Side-chain changes in a minibinder against Peptidase M20

The target is a bacterial Peptidase M20, possibly a single domain of it: MKKAHFTSIQQLRHRLHREPELSGEEKSTARTIADFFGGLSHFKVLKSLGGHGLALIHESSTAGPTSMVRCELDGLPIAETGSPSYSSQHPGQSHSCGHDGHMAIVAGLGLQLQDSPIQKGRVVLLYQAAEETGEGAEKIINDPKYSKIKSDYAFALHNLPGYERSQIILKKGTFAAASKGIIIGLSGKTSHAAHPEEGISPSITLAKLMVGMEAIPKSLEEFSMITVVHAWMGERSFGTSPGEARLLATLRAYDNPSIQRLSHYIEKLVELLAKEAGLSYTIDYTEEFEATSNEPEAWQIVNEAAKSLKLKTSHIRNPFRWSEDFGRFSAGTKTMMFGLGAGKKQAPLHHGDYDFPDEIMKTGVDLFEKTIRSLHGGS

The starting design is a minibinder of 66 residues: SRDRQERSLARLLANFFEAGVMSSDQIVDQFGPPRAVARKLARLMRRRGLARSAEGRRLVRRLRAI

Backbone model:
């Protein structure tokens, strides 16, 4: 990659870092990306995909596959505590997941394809909205314009603190877990605390649910986990037996059938315990992420590209337990996500002092370009 | 597979019983495990020593009658 191209994407990353926007609010970020590509004659812009998302489309006159390379527009509601010269100018908001770096890497691939167009097929650079809430990919897939960018292959990366800078992290099969939030409501009847038999208290049911939910993952052969994150019951009153409770938990599993099985067992437990106690109940789900699983052919293409570039690689055994919106694109598309090491001593993702390291951008651009050239030709 | 799911469910019910989340009556009458699960559960309870109590022996007896 030319020094001038690296300088351009570094300036872009710093500008993006300065101006973070939250999920669903990424209007100015999308405009900045569209403006960056405005001078690149080999790209056409498709705007307003699933909200503020956009795609940059590069096409050859010769038939061939369609490949997507995806990154994310959104920042986080996390105040920046670091002090780079390009620190966030939006109070309480930052690119503390490194999405500014992902956007710059994909822009760098755009510069390479502008200089040396592909020889066949089509490449789609997708800048999706609302990854952090799990909403963005679904909204794009349900957008009528999605048919214009439907792809045979899709590739994405995530920067990963805790690994050596520019190290490539590879995993066959599941890369990142499926997850969702569960909201359980229990409703009974209040009474005077001296006469609990005159009401219908959720207290024992709530306690049994917390114990039972801990037992469910331990009973399964496949990986799953449930993390209770919030519980409340009644009012702060010593005179009143409670008539209402709520329990919130995060569910995780390594594939979509497993998280559905986990949900089924929780729902059955809630039903049986609530019925026993004479309670009514509600169950709602939120922040749903499908598993991100690497398709074998797409995985092999990236693995061979990394070998050809002589990049340092690590083949991890277990999937990451965090969740990623990219996995939703796997319906009808051969998807692959890989990790890009951000440094062993790098601050953790989602911490206010996280700053994506500029020096790893070249490796991300090079690996995406090699992957694309293996499918589409050119140099 | 069906067999893996049956083993997991048997293990779940054993864990619920051991932790006091479900009684023998709740397991048999309310949950109503299929025969294959009930057989696996009865065997598992014996192996884990859960059938030593009066309630555990009663549960195993009832599961075998399914």
């Amino acid at each position: 990659m030319k020094k001038a191209h690296f300088t351009s994407i570094q300036q872009l990353r710093h500008r993006l870092h300065r101006e973070p926007e939250l999920s669903g609010e990424e209007k100015s970020t999308a405009r900045t990306i569209a403006d960056f590509f405005g001078g690149l004659s080999h790209f056409k812009v498709l705007k307003s995909l699933g909200g503020h998302g956009l795609a940059l489309i590069h096409e050859s006159s010769t038939a061939g596959p369609t490949s997507m390379v995806r990154c994310e527009l959104d920042g986080l509601p996390i105040a920046e505590t670091g002090s780079p010269s390009y620190s966030s100018q939006h109070p309480g908001q930052s690119h503390s997941c490194g999405h500014d770096g992902h956007m710059a890497i994909v822009a760098g691939l755009g510069l390479q394809l502008q200089d040396s167009p592909i020889q066949k097929g089509r490449v789609v650079l997708l800048y999706q909205a609302a990854e952090e809430t799990g909403e963005g990919a679904e909204k794009i897939i349900n957008d009528p314009k999605y048919s214009k960018i439907k792809s045979d292959y899709a590739f994405a990366l995530h920067n990963l603190p805790g690994y050596e800078r520019s190290q490539i992290i590879l995993k066959k099969g599941t890369f990142a877990a499926a997850s969702k939030g569960i909201i359980i409501g229990l409703s009974g009847k209040t009474s005077h605390a001296a006469h609990p038999e005159e009401g219908i208290s959720p207290s024992i049911t709530l306690a049994k649910l917390m114990v039972g939910m801990e037992a469910i993952p331990k009973s399964l052969e496949e990986f799953s986990m449930i993390t209770v994150v919030h519980a409340w019951m009644g009012e702060r009153s010593f005179g009143t037996s409670p008539g209402e409770a709520r329990l919130l938990a995060t569910l995780r599993a390594y594939d979509n059938p497993s998280i559905q099985r986990l949900s089924h067992y929780i729902e059955k437990l809630v039903e049986l315990l609530a019925k026993e106690a004479g309670l009514s109940y509600t169950i709602d789900y939120t922040e749903e992420f499908e598993a991100t699983s690497n398709e074998p052919e797409a995985w092999q293409i990236v693995n061979e590209a990394a070998k050809s570039l002589k990049l340092k690689t690590s083949h991890i055994r277990n999937p990451f337990r965090w969740s990623e919106d990219f996995g939703r694109f796997s319906a009808g598309t051969k998807t692959m996500m890989f990790g890009l090491g951000a440094g062993k001593k790098q601050a953790p993702l989602h911490h206010g002092d996280y700053d994506f390291p500029d020096e790893i951008m070249k490796t991300g651009v090079d690996l995406f370009e090699k992957t694309i050239r293996s499918l589409h030709g050119g140099s | 597979s069906r067999d893996r799911q049956e083993r997991s469910l048997a293990r779940l019910l054993a864990n619920f019983f051991e932790a006091g989340v479900m009684s023998s009556d709740q397991i048999v009458d309310q949950f109503g495990p299929p025969r294959a699960v009930a057989r696996k559960l009865a065997r598992l309870m014996r192996r884990r020593g859960l059938a030593r109590s009066a309630e555990g022996r009663r549960l195993v007896r009832r599961l075998r009658a399914i």

Every structure and every effect on binding described here is a computed prediction, and none has been measured.

What happens with tryptophan in place of Gly20, in the loop after the binder's first helix? The design ranks far worse than the parent sequence, meaning the best design so far, and the change is dropped. Gly20 only grazes the target's Lys208, and the variant cannot be placed reliably on the target, so there are no new contacts to explain the loss. Glycine allows backbone turns that other residues resist, and the loop may need that freedom or simply lack room for so large a ring.

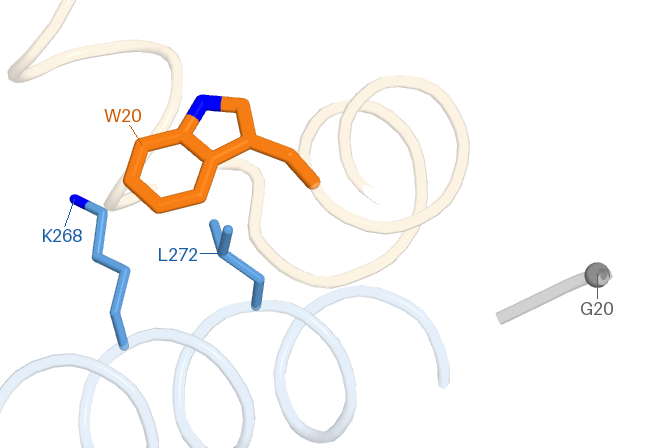
Tryptophan in place of Gly20, laid onto the parent sequence's pose, with the old residue in gray, the new side chain in orange and the target's Lys268 and Leu272 in blue. The close-ups each come from a single predicted structure, whose polar contacts are dashed; only those that persist from model to model count as bonds in the text.

How does the binder fare with glycine in place of Arg4, near the start of the first helix? It ranks about the same, and Arg4 stays. The arginine lies against Glu221, in a target loop, and forms a salt bridge with it, whereas glycine hardly reaches that residue. This ion pair apparently contributes little, as is common where water competes for both charges.

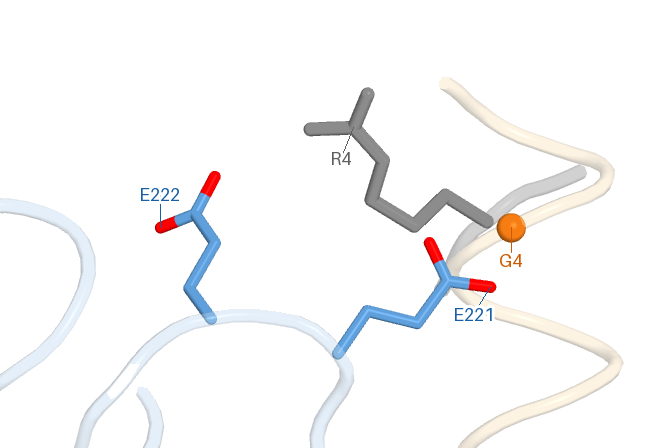
Glycine in place of Arg4, with the target's Glu221 and Glu222.

What about tyrosine in place of Gln26, on the binder's second helix? This trial ranks lower, and the parent sequence stands. Glutamine rests against the target's Glu276. Tyrosine keeps that contact, reaches the target's Leu272 and donates a hydrogen bond to its backbone, while the binder's Val21 picks up the target's Leu273. These gains do not explain the result, and they show that a longer list of contacts need not mean a better design.

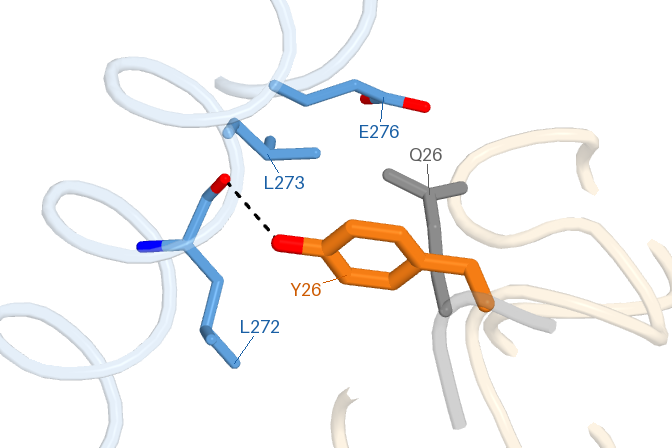
Tyrosine in place of Gln26, with the target's Leu272, Leu273 and Glu276.

And what does isoleucine in place of Gln26 do? The design is expected to be a stronger binder, and it becomes the parent sequence. Isoleucine keeps the contact with the target's Glu276 and adds one with Leu272, and the binder's Gln30 gains a hydrogen bond to the target's Lys275. Since tyrosine also reaches Leu272, touching that leucine cannot be the whole story. A compact aliphatic side chain may fit this stretch of target helix better than a long aromatic one, and may help Gln30 settle near its partner.

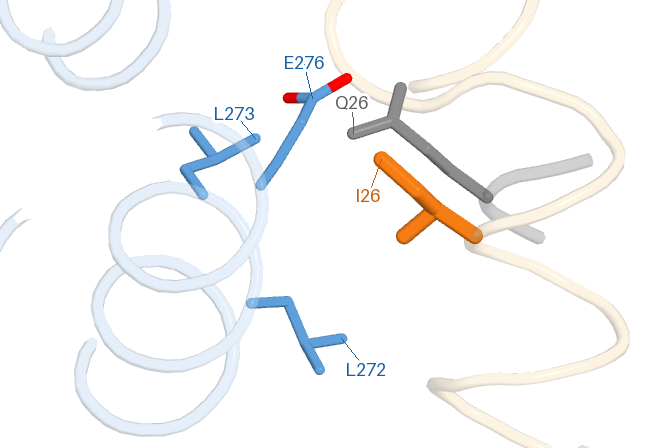
Isoleucine in place of Gln26, with the target's Leu272, Leu273 and Glu276.

Suppose the first helix takes leucine in place of Ser8 together with serine in place of Leu12: where does that leave the design? It is far inferior by the score, and neither change is kept. In the parent sequence, Ser8 touches the target's Leu220, and Leu12 nestles among the target's Ile216, Ser219 and Tyr265. The variant has no dependable modelled position on the target. Taking a leucine out of a largely nonpolar site is a plausible cause, but this trial cannot separate the two changes.

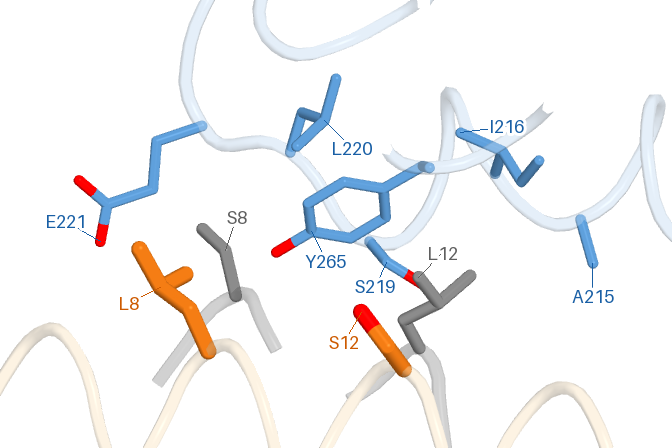
Leucine in place of Ser8 and serine in place of Leu12, with target residues including Ile216, Ser219, Leu220 and Tyr265.

What follows from histidine in place of Leu9 and serine in place of Asn15, both on the first helix? The pair ranks worse and is set aside. Leu9 leans on the target's Tyr265, which histidine only brushes. Asn15 makes a hydrogen bond to the target's Ser219, while the shorter serine has just faint contact with Ser219 and nearby Ala215. Both a nonpolar and a polar contact fade, and either or both could account for the decline.

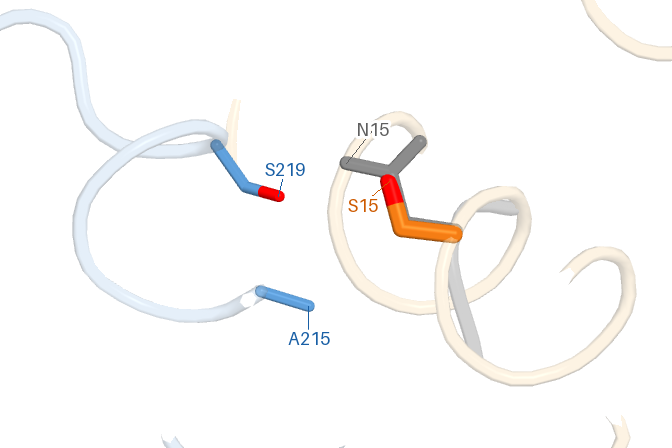
Serine in place of Asn15, with the target's Ala215 and Ser219.

How about asparagine in place of Leu12, on its own? The design is expected to be a far weaker binder, so Leu12 remains. Asparagine is close to leucine in size but polar, and it keeps only the contact with the target's Ser219, letting go of Ile216 and Tyr265. The effect spreads along the binder's helix: Ser8, Leu9 and Asn15 lose their respective interactions with the target's Leu220, Tyr265 and Ser219. A new contact between the binder's Val21 and the target's Leu273 does not compensate. Leu12 therefore looks like a hydrophobic anchor that seats its neighbours, a reading that also fits the trial with serine here.

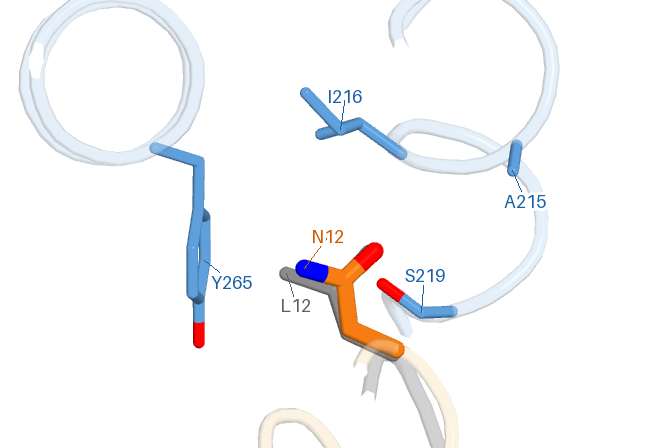
Asparagine in place of Leu12, with the target's Ala215, Ile216, Ser219 and Tyr265.

What is the effect of phenylalanine in place of Met22, in the binder's loop? The variant ranks far lower and is discarded. Methionine lies against the target's Leu269 in the parent sequence, but with phenylalanine no trustworthy arrangement of the complex emerges. Both residues are hydrophobic, so shape is the likelier issue. A flexible chain may fit against the target helix where a broad, rigid ring cannot.

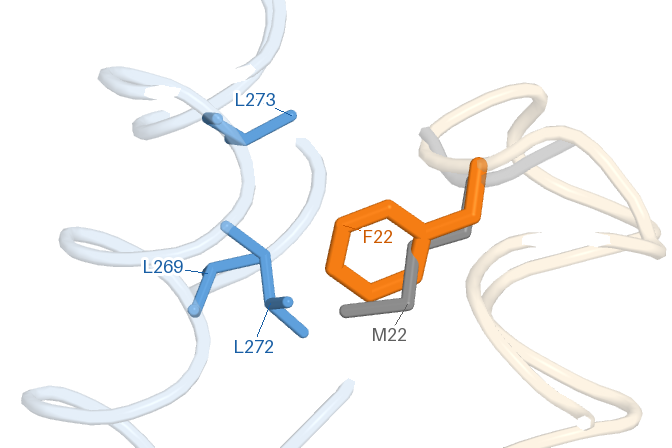
Phenylalanine in place of Met22, with the target's Leu269, Leu272 and Leu273.

Where does histidine in place of Arg7, on the first helix, put the design? It ranks roughly level with the parent sequence, which keeps its arginine. Arg7 forms a salt bridge with the target's Glu221, and histidine makes no lasting contact with the target. As at position 4, a charge pair with Glu221 can go at little apparent cost, although neither trial removes both arginines at once.

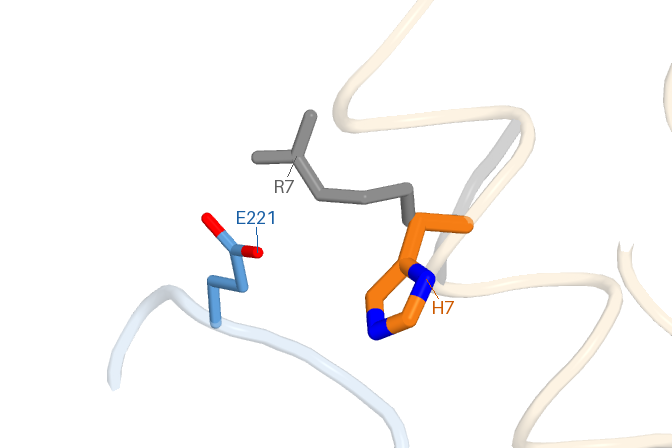
Histidine in place of Arg7, with the target's Glu221.

What if the same helix carries alanine in place of Arg11 and leucine in place of Asn15? The result is inferior by the score, and both changes are left behind. Arg11 lies along the target's Ser219 and hydrogen bonds to its backbone, whereas alanine scarcely reaches it. Leucine trades the hydrogen bond from Asn15 to Ser219 for a nonpolar contact with the target's Ala215. Both trials that replace Asn15 rank worse, which suggests that hydrogen bonding around Ser219 is useful, but each includes another change that could be responsible.

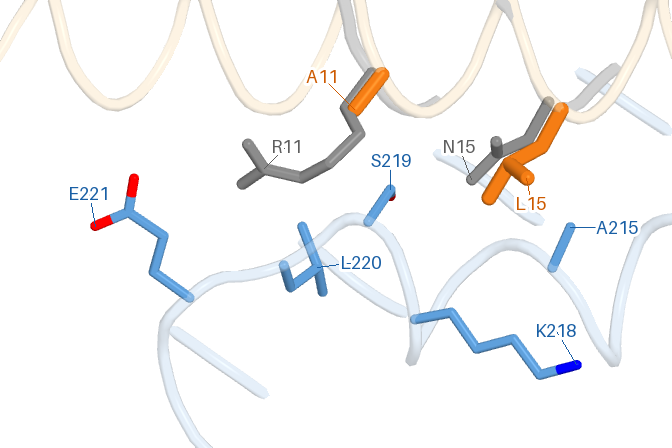
Alanine in place of Arg11 and leucine in place of Asn15, with target residues including Ala215, Lys218 and Ser219.

How does the design respond to asparagine in place of Ser8? It ranks higher and takes over as the parent sequence, with Ile26 still in it. Like serine, asparagine touches the target's Leu220, but it also forms hydrogen bonds to the backbone of Glu221 and to Glu222. Its longer reach and its amide, which can both donate and accept hydrogen bonds, probably suit this target loop. Elsewhere the binder's Gln5 comes to rest against the target's Arg261, while Arg4 loses its salt bridge to the target's Glu221 and Leu9 leaves the target's Tyr265. Those losses seem affordable in this setting.

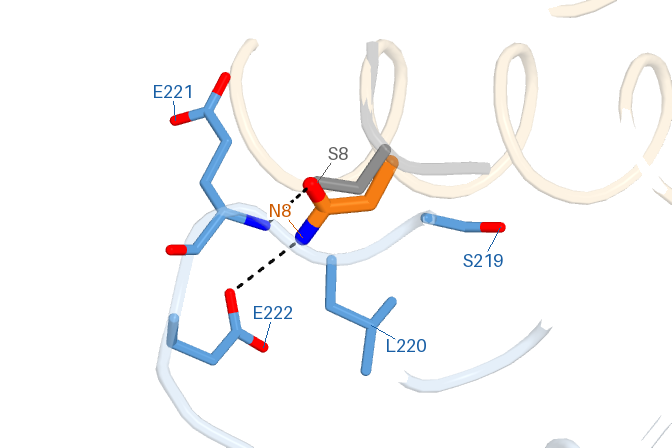
Asparagine in place of Ser8, with the target's Ser219, Leu220, Glu221 and Glu222.

What comes of leucine in place of Ala19, at the end of the first helix, along with leucine in place of Met22? The design is superior by the score, and both changes enter the parent sequence. Ala19 only skims the target's Val211, and the larger leucine makes full contact with it. At position 22, methionine by now touches the target's Leu269 and Leu272, and leucine retains both. The binder's Phe16 gives up its contact with the target's Ala215. Better coverage of Val211, a less flexible side chain at 22, or both may be at work, since neither change is tested alone.

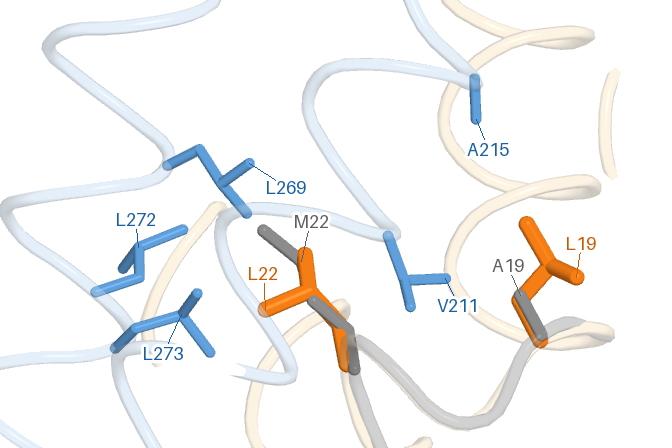
Leucine in place of both Ala19 and Met22, with the target's Val211, Ala215, Leu269, Leu272 and Leu273.

What does lysine in place of Leu22 bring? The design ranks far worse, and the leucine is retained. Leu22 sits against the target's Leu269 and Leu272, while the lysine variant cannot be positioned with any certainty. Burying a charge between leucines is the likely penalty. Taken with methionine, leucine and phenylalanine, this suggests that the position needs a side chain that is both nonpolar and of modest bulk.

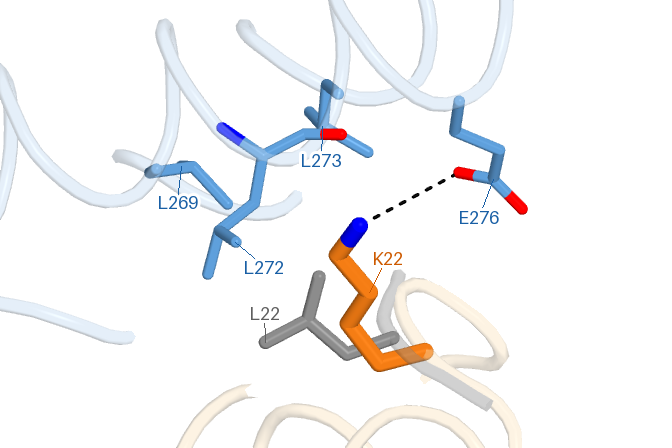
Lysine in place of Leu22, with the target's Leu269, Leu272, Leu273 and Glu276.

The best design overall carries asparagine in place of Ser8, leucine in place of Ala19 and of Met22, and isoleucine in place of Gln26. It ranks far better than the starting design, and its interface is predicted with confidence.

Its sequence is: SRDRQERNLARLLANFFELGVLSSDIIVDQFGPPRAVARKLARLMRRRGLARSAEGRRLVRRLRAI

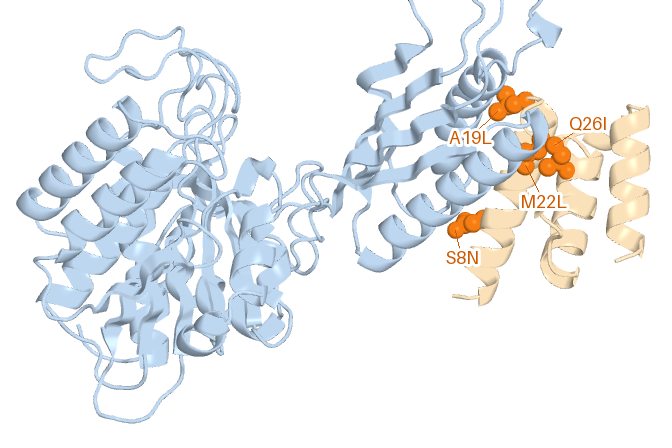
The whole final complex, with the target in pale blue, the binder in pale orange and the side chains that differ from the start as orange spheres.

What, then, does this target want from a binder? The predictions favor a nonpolar surface laid across two target helices. The binder's Leu12 has the clearest support, meeting the target's Ile216, Ser219 and Tyr265. Binder position 22 takes leucine or methionine against the target's Leu269 and Leu272, and position 26 does well with isoleucine against Leu272 and Glu276. Leucine at 19 covers the target's Val211, though its benefit is seen only alongside Leu22. The binder's Phe16, Val21 and Phe31 complete this surface in the model, but no trial tests them.

Around that surface, the predictions favor hydrogen bonds, above all from asparagine at binder position 8 to the target's Glu221 and Glu222. The binder's Arg11 and Asn15 appear worth keeping for their bonds to the target's Ser219, on the evidence of paired changes, and its Gln5 and Gln30 add modelled bonds to the target's Arg261 and Lys275. A single salt bridge from position 4 or 7 seems to matter little. The predictions argue against a polar residue at 12, tryptophan in place of Gly20, phenylalanine or lysine at 22, and tyrosine at 26.